A binder for this site on a DUF6487 domain-containing protein from Bacillota faced a mixed chemical problem. A short, largely hydrophobic helix lay among loops carrying both acidic and basic side chains, so nonpolar surface had to be covered without stranding polar groups away from water.

The target sequence was: MKCPECGKECRKGFIEAKDSGSITQLFTSVIWYPEDEKDKMIRKNTVHLSLHGEGYYCDECMKVIGVFAEK

The starting binder, an antibody Fv, was: VH: QVQLVESGPEMRKPGESLKISCKTSGYTSDDNLIAWVRQLPGKGLQWMGIIYLFDGETRYHPSVQGHVTMSTDSSLTTAYLQWSSLKASDTGIYYCARLEEEYRGADVFKSWGQGTLVTVSS VL: DIQLTQSPDSLAVSLGERATINCKSSQSLFDSKRGQNLLAWYQHKSGQPPKLLFFWASYRASGVSDRFSGSGSGTDFTLTIDNLQAEDVALYYCQHTAQLPVNFGQGTKLEIK

Structure prediction before any mutation:
């Protein structure tokens, strides 16, 4: 998939919210990690996402699309 | 395996400043939450606060809020605990501990530093 | 704030016998979102850092002897040490993780009778 801002090819990976307890949830991070780290217990190439920005909802797919900066 | 190495023992007089350190080493993720826990003479363990090394965000126990400062370095691998003006009542042992990744939803700490003895006396 | 009160403050138990330490919370520690009681137990021996024994009241941390057990829910929790050994001499603390500020109990000193 190409970057909508610069046209360069993007690396595939996965976005997830990290599991957190009552105290650690105060430091909640949503992360992206490369596809090749999906099954690793500890990941070394994670990206922490800033979730402030524009999002677009597709009524046909029932999905949200957004572009999020690295924190 | 994660290792936390604290700076050595410190001797100071009341009113002096101090900065002690807790360096993480070994295999670690980039998601380091470090707690500081102290034991004052004749007292039990006291949770002092926690810092997220990634962005420097902190939460302090009210009993030490405004008296200590927690911070990190540019490499995001060292936690610091700092006083601008020590009191004799600050004498004690200061431990750092890292959030346990195996039990992430439990907010518990399994990897600990060896402790830093801080002695504050005239 | 959530306060934790341990009982007794100290106890002496003969080798091979059972030691029982209680922890009472000023508020329920049950978290319905996670289905868990947000209480941990730590062992603290002189000259060593604290050692995690249990999380979520009854879940044993890795490296902890099966002679130890954690139990309880809500506001009342118990740490039990069966077949007491000399190496079990230590201070024991409960700690909650339900909200800020985080507090430990006052500690319980365990000795060999």
């Amino acid at each position: 998939m190409k970057c909508p801002e610069c046209g360069k090819e993007c690396r595939k990976g996965f976005i997830e919210a990290k599991d957190s307890g009552s105290i650690t949830q105060l430091f909640t991070s949503v992360i992206w990690y490369p596809e090749d780290e999906k099954d690793k217990m500890i990941r070394k190439n994670t990206v922490h996402l800033s979730l402030h920005g524009e999002g677009y909802y597709c009524d046909e797919c029932m999905k949200v699309i957004g572009v999020f900066a690295e924190k | 395996q994660v290792q936390l190495v604290e700076s050595g023992p410190e001797m100071r007089k009341p009113g002096e400043s101090l900065k002690i350190s807790c360096k993480t080493s070994g295999y670690t993720s980039d998601d380091n939450l470090i707690a500081w826990v102290r034991q004052l003479p004749g007292k039990g363990l006291q949770w002092m606060g926690i810092i997220y090394l990634f962005d420097g965000e902190t939460r302090y126990h009210p009993s030490v809020q405004g008296h200590v400062t927690m911070s990190t370095d540019s490499s995001l691998t060292t936690a610091y605990l700092q006083w601008s003006s020590l009191k004799a009542s600050d004498t004690g042992i200061y431990y750092c501990a890292r959030l346990e990744e195996e039990y992430r939803g439990a907010d518990v700490f399994k990897s600990w530093g060896q402790g830093t003895l801080v002695t504050v006396s005239s | 704030d959530i306060q934790l009160t341990q009982s007794p403050d100290s106890l002496a138990v003969s080798l091979g016998e059972r030691a029982t330490i209680n922890c009472k919370s000023s508020q329920s520690l049950f978290d319905s979102k996670r289905g868990q009681n947000l209480l941990a137990w730590y062992q603290h021996k002189s000259g060593q850092p604290p050692k995690l024994l249990f999380f979520w009241a009854s879940y044993r941390a890795s490296g902890v002897s099966d002679r130890f057990s954690g139990s309880g829910s809500g506001t009342d929790f118990t740490l039990t040490i069966d077949n007491l050994q000399a190496e079990d001499v230590a201070l024991y603390y409960c700690q909650h993780t339900a909200q800020l500020p985080v507090n430990f109990g006052q500690g319980t000193k365990l000795e060999i009778k």

All structures and changes in binding were computed, and none was measured. Binder residues carry the prefix H: (heavy chain) or L: (light chain), target residues carry none, and numbering is sequential along each chain. Each mutant was compared with the parent sequence, meaning the best design up to that point.

The double mutation H:F54Y/H:D107E probably improved binding greatly, according to the prediction. The starting design could not be placed reliably on the target, whereas this mutant adopted a defined position. In CDR-H2, H:Y54 lay against H48, E70 and K71 and hydrogen-bonded to E70 and the H48 backbone. In CDR-H3, H:E107 rested on G21 and I23 and hydrogen-bonded to the backbone of S22, I23 and T24 and to the T24 side chain. The first turn of a helix exposes amide groups that suit a carboxylate, and glutamate may have reached them more easily than aspartate. The contributions of the two mutations were not separated, and both were carried forward.

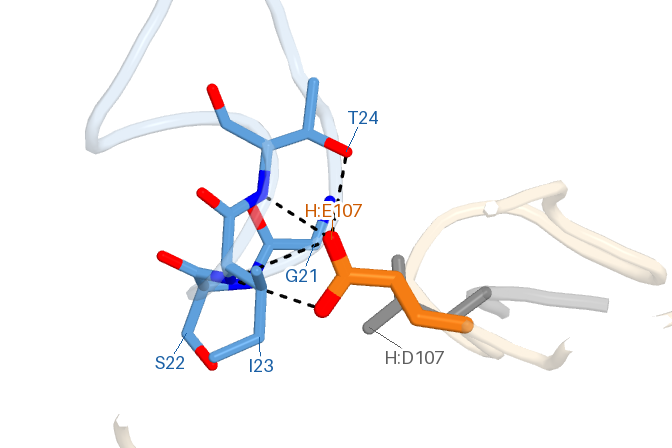
H:D107E is shown with target G21, S22, I23 and T24, with the old side chain in gray, the new one in orange and target residues in blue. Here and below, any dashes link polar atoms that lie close in one sampled model; a bond that most other predictions lack is treated as absent in the text.

With H:D55N installed, the Fv was predicted to be a far inferior binder. H:D55 in CDR-H2 had formed a salt bridge with K71, while the neutral asparagine made no lasting contact. Neighboring H:Y54 also lost K71 and its bond to the H48 backbone, although H:Y27 gained contact with I42. The penalty may therefore have reflected a wider disturbance of the loop, beyond the missing charge.

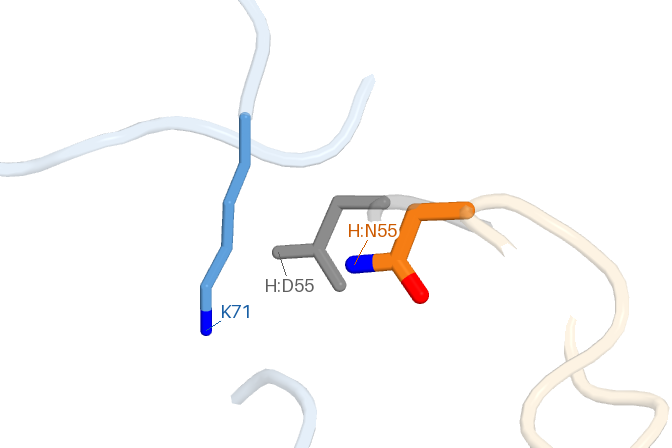
H:D55N is shown beside target K71.

H:L33Y was expected to weaken binding severely. The CDR-H1 leucine had nestled against T24 and F27, and with tyrosine no dependable arrangement of the complex emerged. A larger, rigid ring with a polar tip plausibly did not fit this space beside the helix.

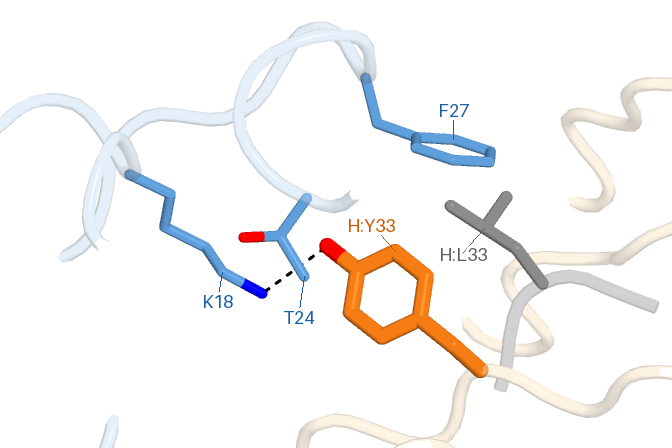
H:L33Y is shown with target K18, T24 and F27.

Relative to the parent sequence, H:E107L/L:L38F seemed in the model to strongly disfavor complex formation. The mutant had no well-defined position on the target. Leucine could not reproduce the hydrogen bonds of H:E107 to the start of the helix, a likely source of the loss. However, L:L38 in CDR-L1 had only grazed S22, and crowding by the larger phenylalanine could not be excluded.

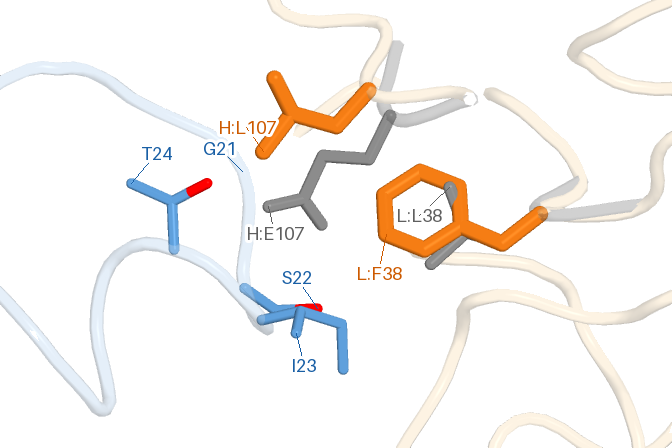
H:E107L/L:L38F is overlaid on the parent's pose, with target G21, S22, I23 and T24.

H:E101V probably impaired binding, as modelled. H:E101 in CDR-H3 had touched S20 and hydrogen-bonded to the G21 backbone. Valine contacted D19, S20 and T24 but could not supply that bond, suggesting that nonpolar contact was a poor substitute along this polar loop. Elsewhere, H:Y54 lost its bond to the H48 backbone, and both it and H:D55 lost their packing against K71.

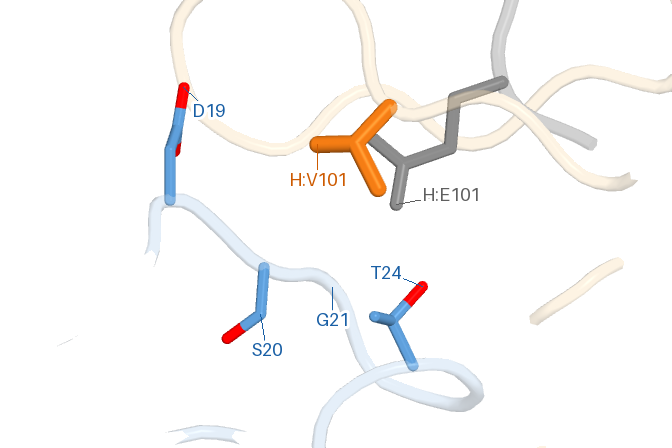
H:E101V is shown with target D19, S20, G21 and T24.

With H:I50F/H:Y54E installed in CDR-H2, the Fv was computed to be a much poorer binder. H:I50 had leaned on F27, and H:Y54 had spanned H48, E70 and K71, but the mutant could not be positioned with confidence. Phenylalanine may have crowded F27, while glutamate removed an aromatic surface and may have been repelled by E70. Either mutation could have been responsible.

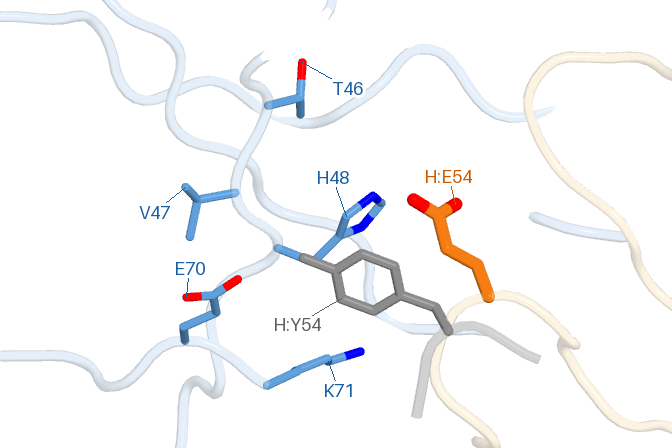
H:Y54E is shown with target T46, V47, H48, E70 and K71.

H:R104I/H:G105F, in CDR-H3, was expected to weaken binding greatly. H:R104 had formed a salt bridge with D19, and H:G105 had lightly brushed S20 and G21. No reliable complex was obtained for the mutant. Loss of the charge pair, added bulk and loss of glycine's backbone freedom were all possible causes.

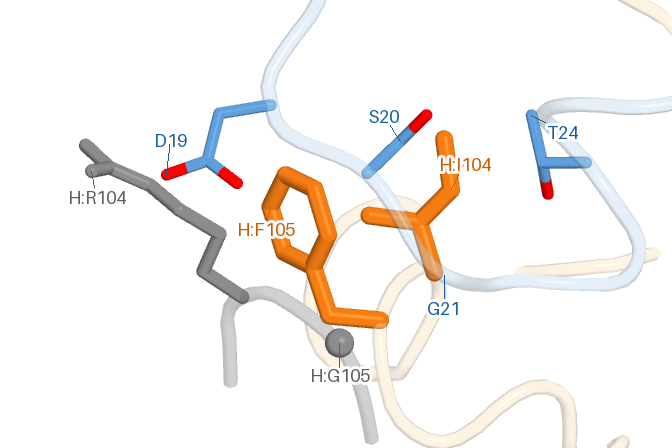
H:R104I/H:G105F is overlaid on the parent's pose, with target D19, S20, G21 and T24.

Relative to the parent sequence, H:Y52F appeared to favor complex formation in the prediction. The CDR-H2 tyrosine had lain against F27 and T28 and hydrogen-bonded to H48. Phenylalanine gave up that bond, kept F27 and T28, and added close contact with H48 and K71. Meanwhile, H:D30 left H48, met T46 and bonded to the N45 backbone. Removing the hydroxyl may have let the ring settle more snugly, at a lower cost in shed water. The mutation joined the parent sequence.

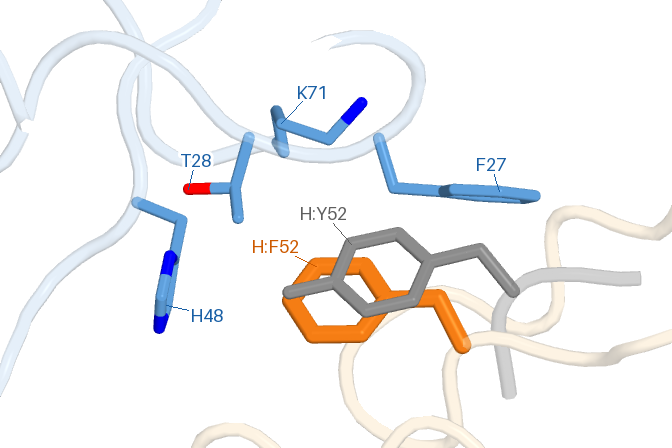
H:Y52F is shown with target F27, T28, H48 and K71.

H:R59K probably made no difference to predicted binding. Arginine and lysine at this CDR-H2 position both rested against F27, so a long, positively charged side chain of either kind apparently sufficed. The parent sequence kept arginine.

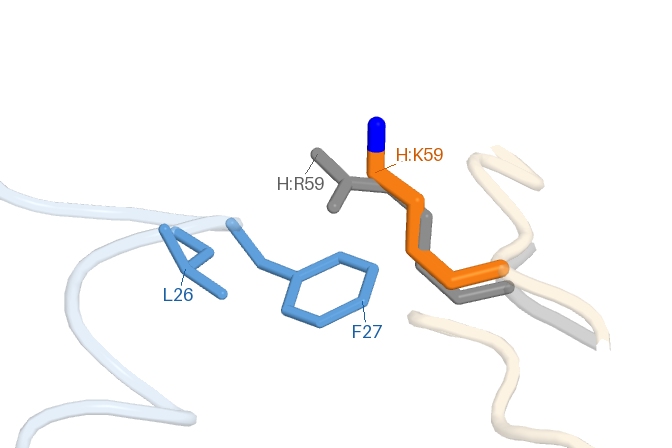
H:R59K is shown with target L26 and F27.

With H:Y54L installed, the Fv was predicted to be an inferior binder. In this parent, tyrosine had contacted V47, H48, E70 and K71, with hydrogen bonds to E70 and the H48 backbone. Leucine retained only contact with H48, presumably because it lacked both the reach and the hydroxyl. H:D30 also let go of N45 and T46, while H:D31 gained a hydrogen bond to H48.

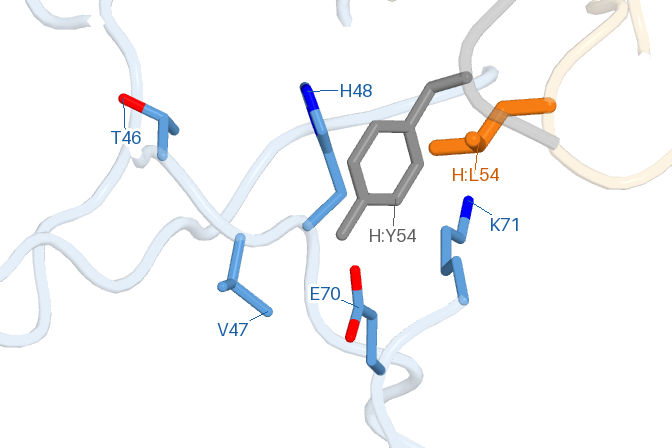
H:Y54L is shown with target T46, V47, H48, E70 and K71.

H:D55A was expected to leave binding essentially as it was. Alanine still touched K71 but could form no salt bridge. H:D30 exchanged its contacts with N45 and T46 for a bond to H48, and H:T28 reached I42. The salt bridge thus appeared dispensable, at least with H:F52 present, so charge loss alone was a doubtful explanation for the earlier asparagine result. Both aspartate and alanine stayed against K71, which asparagine had not. Alanine was not carried forward.

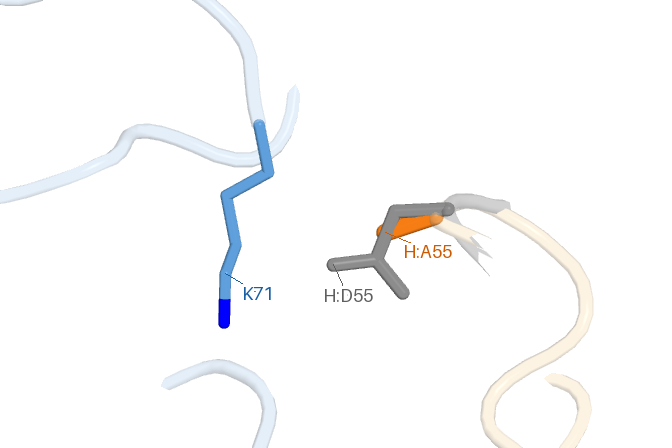
H:D55A is shown beside target K71.

Relative to the parent sequence, H:S29R seemed to leave modelled complex formation unaffected. The CDR-H1 serine had only skimmed I42 and R43, and arginine found no consistent partner. This peripheral position apparently contributed little with either residue, and serine was retained.

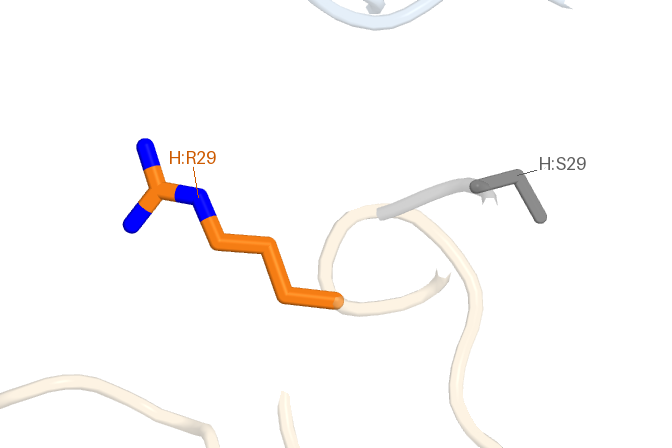
H:S29R is shown with the old binder laid onto the new pose and no target residue near enough to be drawn.

H:Y54I probably impaired binding severely, by the computed comparison. Isoleucine touched H48 and K71 but lost V47, E70 and the tyrosine's hydrogen bonds. H:F52 also lost K71, and H:D30 lost its bonds to the N45 and T46 backbone. As with leucine, an aliphatic group seemed unable to replace the phenol. The contacts did not explain why isoleucine fared worse, although branching near the backbone may have strained the loop.

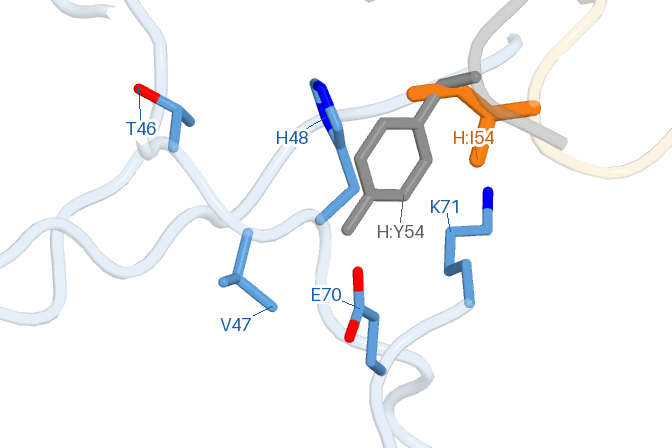
H:Y54I is shown with target T46, V47, H48, E70 and K71.

With H:E57R installed, the Fv was predicted to be a far weaker binder. The CDR-H2 glutamate had lain against F27 and formed a salt bridge with K71. Arginine kept F27 and even bonded to its backbone, but brought a positive charge close to K71. Replacing attraction with repulsion likely outweighed the new bond. H:F52 also lost K71, and H:D30 traded its bonds to N45 and T46 for one from its own backbone to H48.

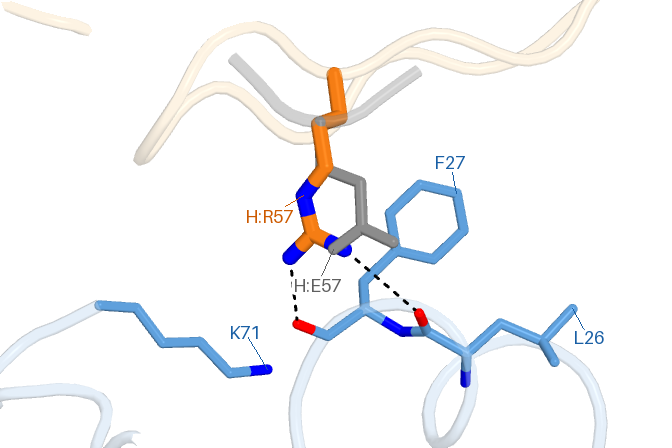
H:E57R is shown with target L26, F27 and K71.

L:L100E was expected to leave binding about the same. The CDR-L3 leucine had covered I23 and L26, whereas glutamate touched only L26. Tolerance of a charge beside these hydrophobic residues suggested a rim position where the carboxylate could remain in water. The parent sequence kept leucine.

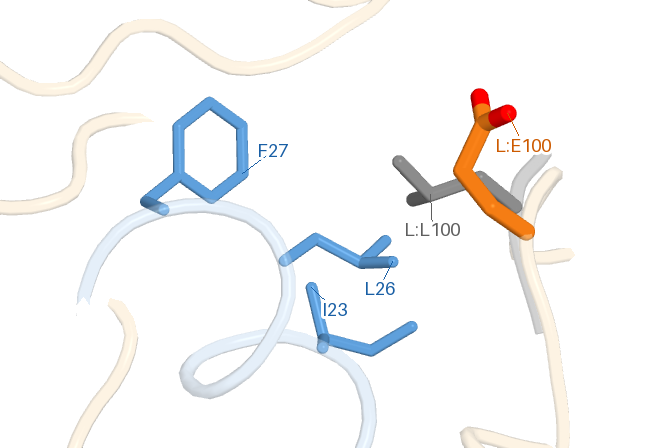
L:L100E is shown with target I23, L26 and F27.

Relative to the parent sequence, H:D30N seemed to favor complex formation in the model. The CDR-H1 aspartate had contacted K44 and T46 and bonded to the backbone of N45 and T46. Asparagine hydrogen-bonded to the T46 backbone and to H48. An amide can both donate and accept hydrogen bonds and is cheaper to bury than a carboxylate, which may have suited this edge of the target's strand. The mutation was kept.

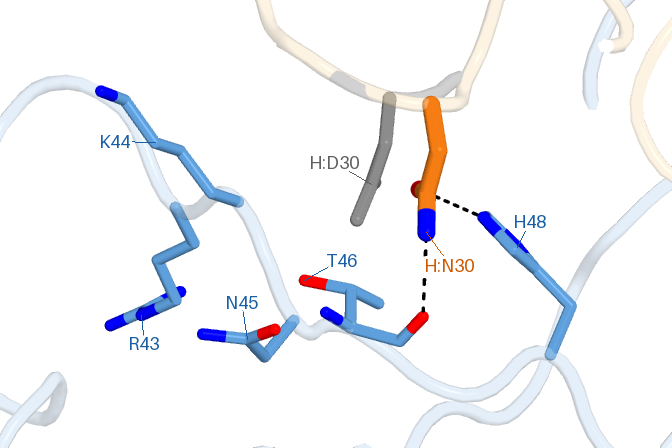
H:D30N is shown with target R43, K44, N45, T46 and H48.

The best design overall was H:D30N/H:Y52F/H:F54Y/H:D107E. It was predicted to bind far better than the starting Fv, with moderate confidence in the modelled interface.

Its sequence was: VH: QVQLVESGPEMRKPGESLKISCKTSGYTSNDNLIAWVRQLPGKGLQWMGIIFLYDGETRYHPSVQGHVTMSTDSSLTTAYLQWSSLKASDTGIYYCARLEEEYRGAEVFKSWGQGTLVTVSS VL: DIQLTQSPDSLAVSLGERATINCKSSQSLFDSKRGQNLLAWYQHKSGQPPKLLFFWASYRASGVSDRFSGSGSGTDFTLTIDNLQAEDVALYYCQHTAQLPVNFGQGTKLEIK

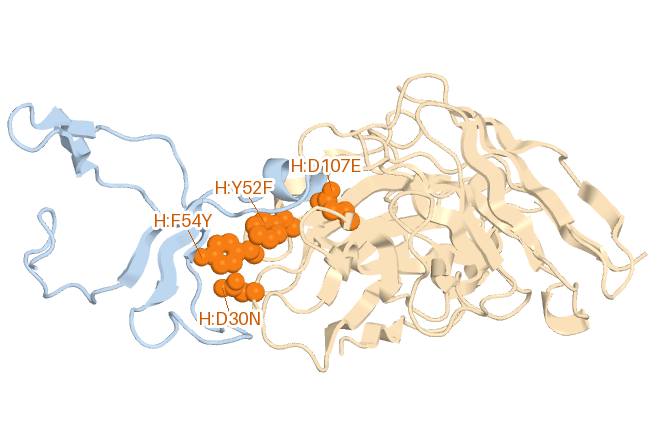
The whole final complex is shown with the target in pale blue, the binder in pale orange and the side chains that differ from the start as orange spheres.

Taken together, the predictions favored a binder that enclosed the target helix with fitted nonpolar side chains and met the nearby backbone with hydrogen bonds. H:L33, H:I50 and H:F52 surrounded F27, while H:L99, L:L100 and L:V102 covered I23. Glutamate at H:101 engaged the G21 backbone, and glutamate at H:107 capped the start of the helix, although the latter was never varied alone. Around H48, the preferred residues were tyrosine at H:54, an aromatic ring without a hydroxyl at H:52 and a neutral amide at H:30. Charges were complementary, with H:E57 and H:D55 facing K71, and L:K33 and L:R34 facing D19.

The predictions disfavored aliphatic residues at H:54, tyrosine at H:33, valine at H:101, asparagine at H:55 and a positive charge at H:57, as well as the paired hydrophobic replacements at H:104 and H:105. They tolerated H:S29R, H:D55A, H:R59K and L:L100E, but gave no reason to prefer them.